Side-chain changes in a minibinder against a 4Fe-4S dicluster protein

A tryptophan closes the chain of this target, a 4Fe-4S dicluster domain-containing protein from Thermoprotei, and offers a broad aromatic surface to a 72-residue helical minibinder. The structures described here were computed, and every effect on binding was a model's assessment of the interface rather than a measurement.

Target sequence: MGTAVKSASIEVSAESKVLVHDNSKCTACTTCMIACSMKHFGVADYEKSFIKIIFNPVVKAFEAAYCHHCDEPYCLNICPVDAIYKDKLSDGTVIVRISTLKCIGCGSCRLACPMSIPHEDPVMRVAVKCDLCDGDPECVKACPTQALRFVPRSEALNFLKKVYGW

Starting binder: AYIIIFLLYYTRFFIYIIRKTKNEKIRRRLRRILLYILYYYTYRIIRRYRRNRRIRHILIYIWKRVHYNTIY

Co-folded model of the target and the binder:
Amino acid sequence: MGTAVKSASIEVSAESKVLVHDNSKCTACTTCMIACSMKHFGVADYEKSFIKIIFNPVVKAFEAAYCHHCDEPYCLNICPVDAIYKDKLSDGTVIVRISTLKCIGCGSCRLACPMSIPHEDPVMRVAVKCDLCDGDPECVKACPTQALRFVPRSEALNFLKKVYGW
Amino acid sequence: AYIIIFLLYYTRFFIYIIRKTKNEKIRRRLRRILLYILYYYTYRIIRRYRRNRRIRHILIYIWKRVHYNTIY
């Protein structure tokens, strides 16, 4: 009940937290994927996890693919029934959510996302995606090397410049 | 493969321009242009190489770079 009004226009501040991933610390153990699937589906299943460990061929290292909760989300803009909206958490973090009550299961959001993050819940036949565990990401807590971190946007770029040479 | 190398170069160059631009309204416009072009070419590449994991992983990397480098 923290969101009273659906809004596509919630402004994102520097206080809003994002996931970052340090590929130099990642061992590709996939514990983050198991933590995600256990939290959201109650089963240990890599295919159900919202976070994926992938091989990055540009830097030749393993890294995580996850929802960025974009400022201008393509999934939100494409949804025909306006089931996708921005929500502001108690700590000021802005996330992009999918309303399962409104979702008709058309799959347009998955096709519109450049990283294909939203996927279908096979039981409910609706789109589901990462919700940052409402500000307490299990994937971050489960990472044994702390390669995954949940940090304010103001810190994220400096961290990633060091990691990727951006 | 050559279009992927072009996209890596294009995004780096455009990010550099965006970060040098001081006017916030112009920066926002430039960011939107970059994202639109990147989305268009991403869609074209996905249609052509829909089952190629290596290409998908490169696209994910490009999108991560753009998102993090254009965040305020």

The binder's third helix made most of the starting contacts, helped by its second. Each step was built on and compared with the best design so far, called the reference.

Step 1, Ile60Val, was predicted to bind worse. Ile60, in the third helix, had rested against target Ile54, Ala65 and Met115. Valine is a carbon shorter and may have filled that patch less well, though the variant could not be placed reliably.

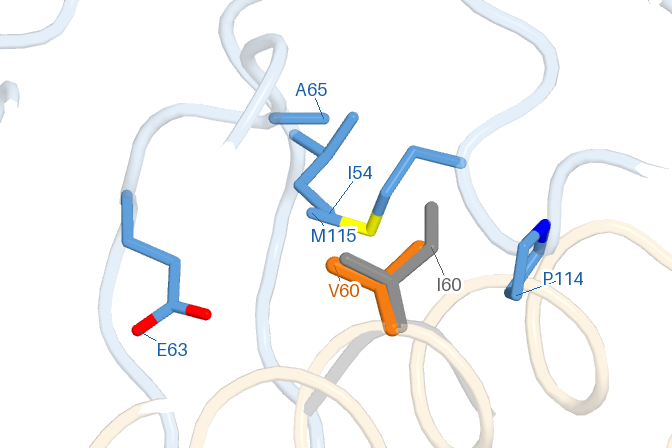
Ile60Val near target Ile54, Ala65 and Met115, with the old side chain gray, the new one orange and target residues blue. The close-ups each come from a single predicted structure, whose polar contacts are dashed; the text goes by what most predictions agree on, which may be fewer bonds.

Step 2, Lys64Phe, weakened the modelled interaction. The lysine had formed a salt bridge with target Glu63 and a hydrogen bond to the backbone of target Ala64. Phenylalanine can do neither, and its own placement was uncertain.

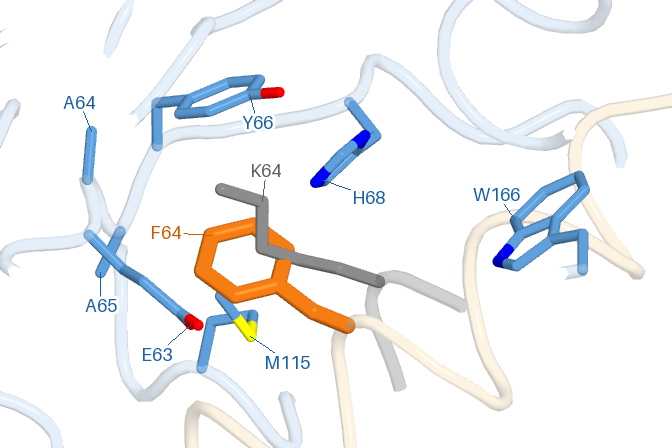
Lys64Phe with target Glu63, Ala64 and His68.

In step 3, Trp63Val lowered predicted binding. The large ring had lain against target Tyr74, Pro114 and Met115, a surface that valine probably could not span. No dependable pose emerged.

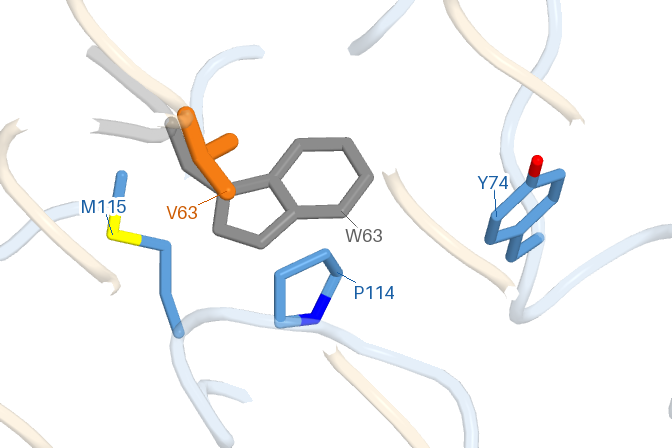
Trp63Val beside target Tyr74, Pro114 and Met115.

With Arg31Glu in step 4, the modelled interaction got weaker. This second-helix arginine had paired with target Asp71. Glutamate might repel that aspartate, although the new arrangement was too uncertain to tell.

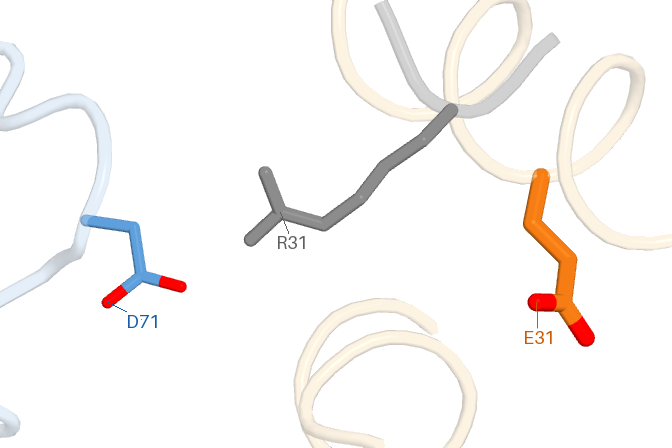
Arg31Glu and target Asp71.

Step 5, Tyr68Arg, was predicted to bind worse. Near the end of the third helix, the tyrosine had nestled among target Val20, His68, Ala156, Leu160 and Trp166, hydrogen bonding to target Tyr66 and the Leu19 backbone. The variant had no reliable pose, but a charge seemed ill suited to these largely nonpolar surroundings.

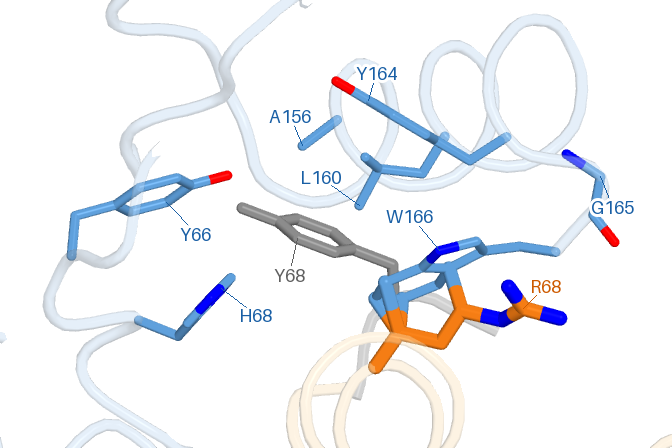
Tyr68Arg among target Tyr66, His68, Leu160 and Trp166.

Tyr68Ile, step 6, also weakened the modelled interaction and left the binder's position unclear. Isoleucine is hydrophobic but lacks the ring and hydroxyl, suggesting that nonpolar character alone was insufficient.

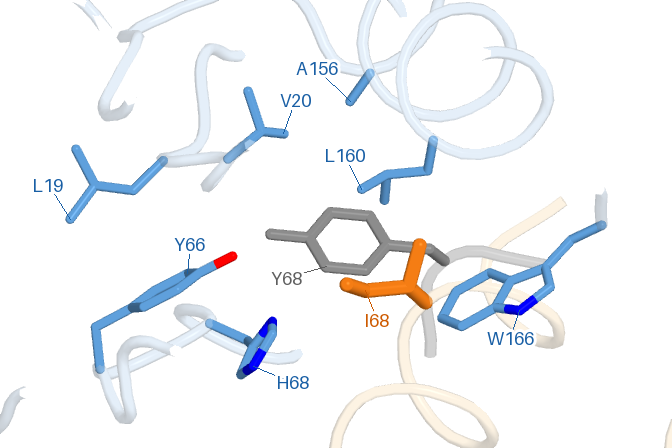
Tyr68Ile among target Leu19, Val20, Tyr66 and His68.

In step 7, Arg65Pro gave worse predicted binding. The arginine had leaned on target Trp166, and no trustworthy pose showed what replaced that contact. Proline lacks a backbone amide hydrogen and may have disturbed the third helix.

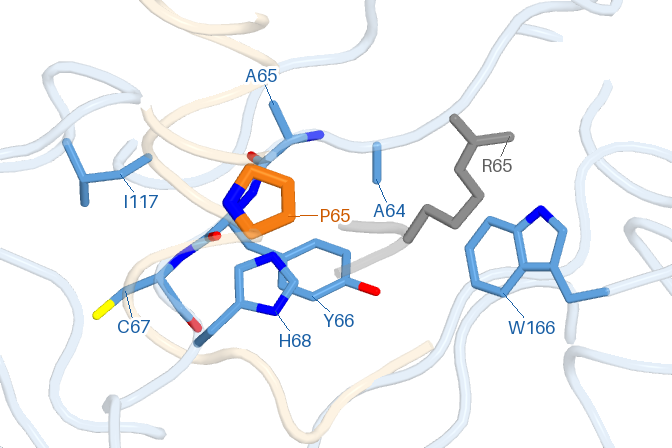
Arg65Pro laid onto the earlier design's pose, near target Tyr66, His68 and Trp166.

Step 8, Ile46Arg, was predicted to bind better and became the reference. From the second helix, isoleucine had only grazed target Pro114. Arginine settled against it and hydrogen bonded to the backbone of target Leu111, Cys113 and Pro114, so its reach and donor groups probably suited these carbonyls. Elsewhere, binder Arg19 gained a bond to the target Trp166 backbone, while binder Arg31 lost its salt bridge, which thus appeared dispensable.

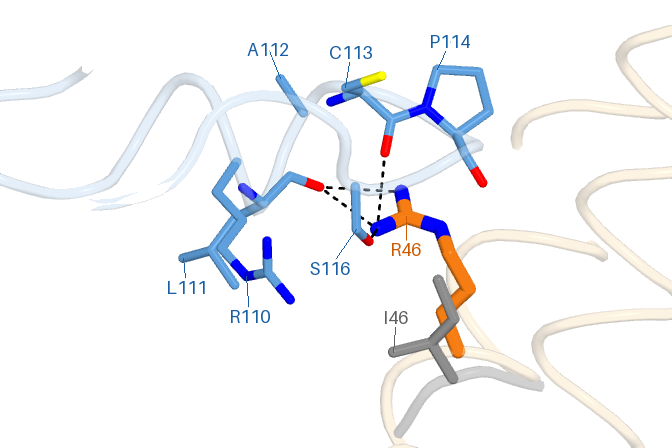
Ile46Arg alongside target Leu111, Cys113 and Pro114.

His57Leu, in step 9, made the modelled interaction far weaker. This third-helix histidine had touched target Ile54 and Pro57 and hydrogen bonded to the backbone of target Phe55. A leucine side chain cannot make that bond, and the variant found no convincing placement.

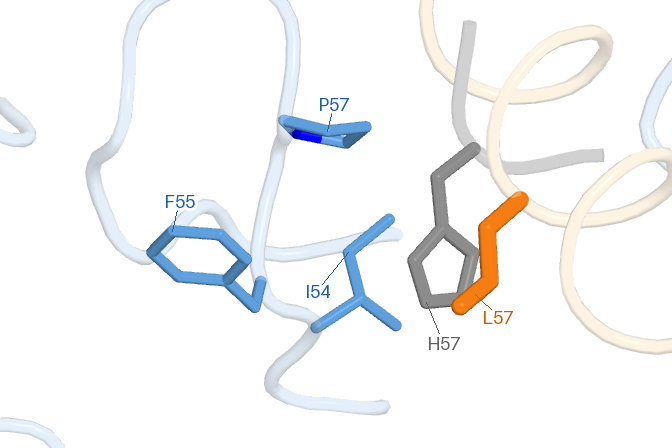
His57Leu with target Ile54, Phe55 and Pro57.

Step 10, His57Met, was predicted to bind worse, again with an uncertain pose. Flexible methionine may have been easier to accommodate than leucine, but neither supplied a polar ring.

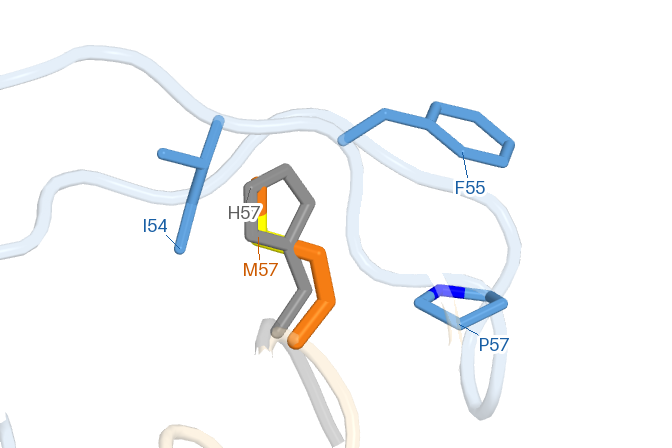
His57Met with target Ile54, Phe55 and Pro57.

Step 11 repeated Tyr68Arg, now with Arg46 in the binder, and predicted binding fell. This time the new side chain could be placed, lying along target Leu160, Tyr164 and Trp166. It made neither of the tyrosine's hydrogen bonds, which plausibly contributed to the loss.

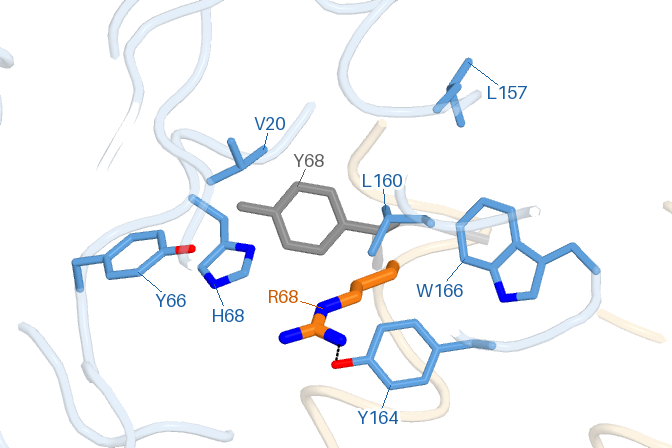
Tyr68Arg near target Leu160, Tyr164 and Trp166.

With Ile71Gln in step 12, the modelled interaction got stronger, and the mutation joined Ile46Arg in the reference. In the binder's tail, isoleucine had touched target Arg153 and bonded to it through the backbone. Glutamine also hydrogen bonded to Arg153, its amide perhaps making a better neighbor for that charge. Binder Arg56 gained a bond to the target Ser116 backbone and binder Lys64 one to target Tyr164, while binder Ile60 lost touch with target Ile54 and Ala65.

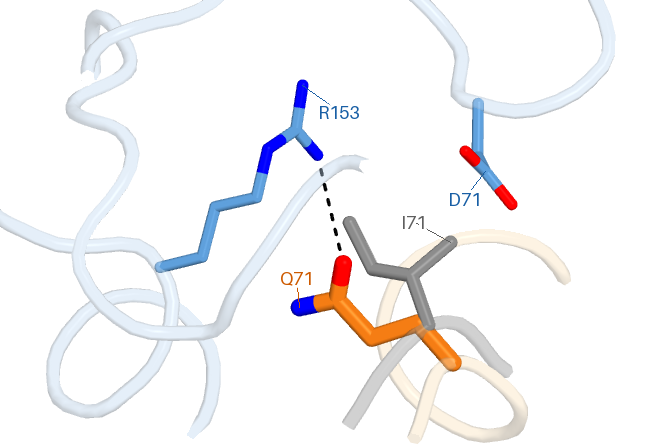
Ile71Gln beside target Asp71 and Arg153.

Step 13 returned to Ile60Val, which left predicted binding about the same and was not kept. Valine preserved the contact with target Met115. Unlike in step 1, isoleucine no longer reached target Ile54 or Ala65, so its extra carbon may have mattered less.

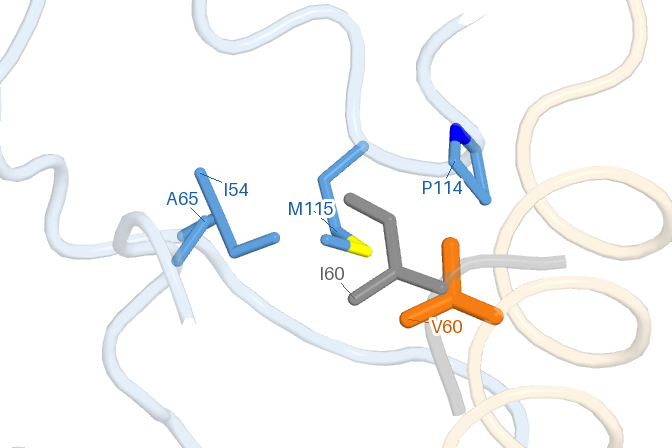
Ile60Val near target Ile54, Ala65, Pro114 and Met115.

Step 14, Tyr10Phe, was predicted to bind better and was carried forward. Neither residue at this first-helix position made steady contact with the target. Binder Thr42 regained a contact with target Pro114, while binder Arg46 stopped packing there and added hydrogen bonds to target Ser116 and the Arg110 backbone. Removing the hydroxyl may have adjusted the helices, but the contacts offered no direct explanation.

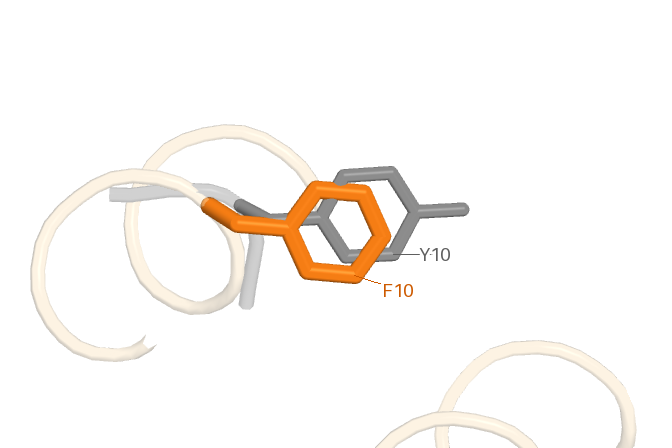
Tyr10Phe, with no target residue close enough to be drawn.

In step 15, Tyr61Glu weakened the modelled interaction. From the third helix, the tyrosine had fitted against target Asn56, Val58, Val59, Tyr164 and Trp166. Glutamate retained a hydrogen bond to Trp166 but none of the packing, suggesting that the ring's surface mattered.

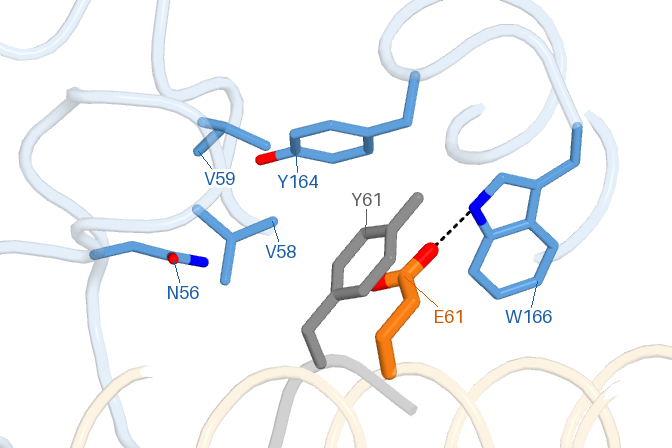
Tyr61Glu among target Asn56, Val58, Val59, Tyr164 and Trp166.

Step 16 put Lys64Phe into the current reference, and the variant was predicted to bind far worse. The ring lay against target His68, Leu160, Tyr164 and Trp166, but the salt bridge to target Glu63 and the hydrogen bond to Tyr164 were gone. Added packing apparently could not replace those polar links.

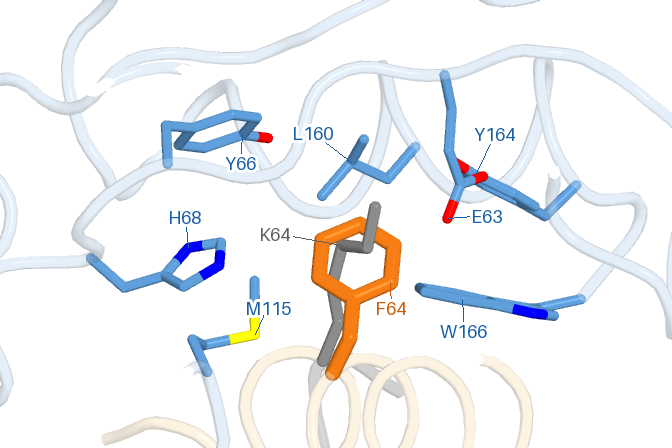
Lys64Phe with target Glu63, His68, Leu160, Tyr164 and Trp166.

Tyr61Met, step 17, reduced predicted binding. Methionine kept only target Val58 and Tyr164 as partners and lost the bond to target Trp166. Together with the glutamate result, this suggested a need for both broad packing and a hydrogen bond.

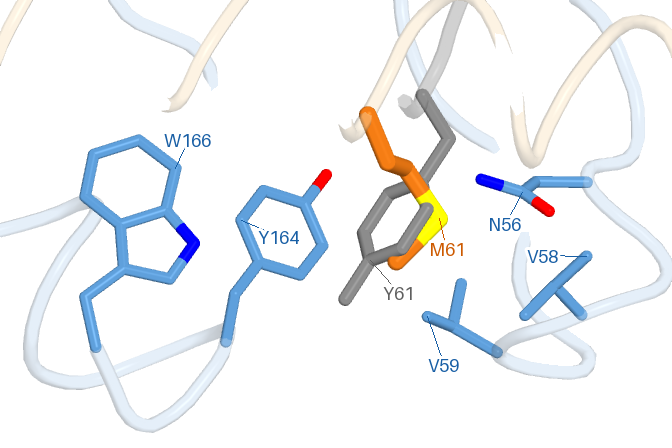
Tyr61Met near target Val58, Tyr164 and Trp166.

With Arg54Asp in step 18, the modelled interaction became much weaker. Both residues touched target Pro57 from the third helix, so the local contact did not explain the drop. Binder Arg56 lost its bonds to the backbone of target Met115 and Ser116, and binder Lys64 its bond to target Tyr164, hinting that the helix had shifted.

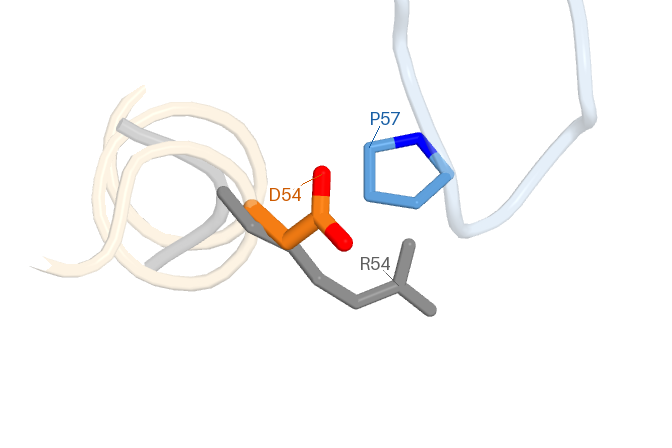
Arg54Asp beside target Pro57.

The best design of the series carried Tyr10Phe + Ile46Arg + Ile71Gln. It was predicted to bind far better than the start, with a confidently modelled interface.

Final binder: AYIIIFLLYFTRFFIYIIRKTKNEKIRRRLRRILLYILYYYTYRIRRRYRRNRRIRHILIYIWKRVHYNTQY

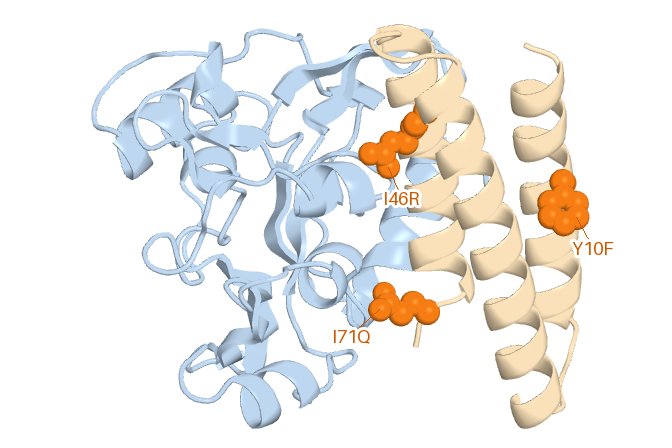
The whole final complex, with the target pale blue, the binder pale orange and the side chains that differ from the start as orange spheres.

For this target, the predictions favor an aromatic third helix on the binder: Tyr61 between target Val58 and Trp166, Trp63 over target Tyr74, Pro114 and Met115, and Tyr68 against target His68 and Leu160. They also favor specific polar partners around those rings. On the binder, these are His57 for the target Phe55 backbone, Lys64 for target Glu63, Arg46 for the target backbone around Leu111, and Gln71 for target Arg153. Away from the interface, phenylalanine is preferred to tyrosine at binder position 10.

The predictions argue against acidic residues at binder positions 31, 54 and 61, proline at 65, non-aromatic replacements at 61, 63 and 68, and trading the polar side chains at 57 or 64 for hydrophobic ones. Isoleucine is the safer choice at binder position 60, where valine was tolerated only after the surrounding contacts had changed.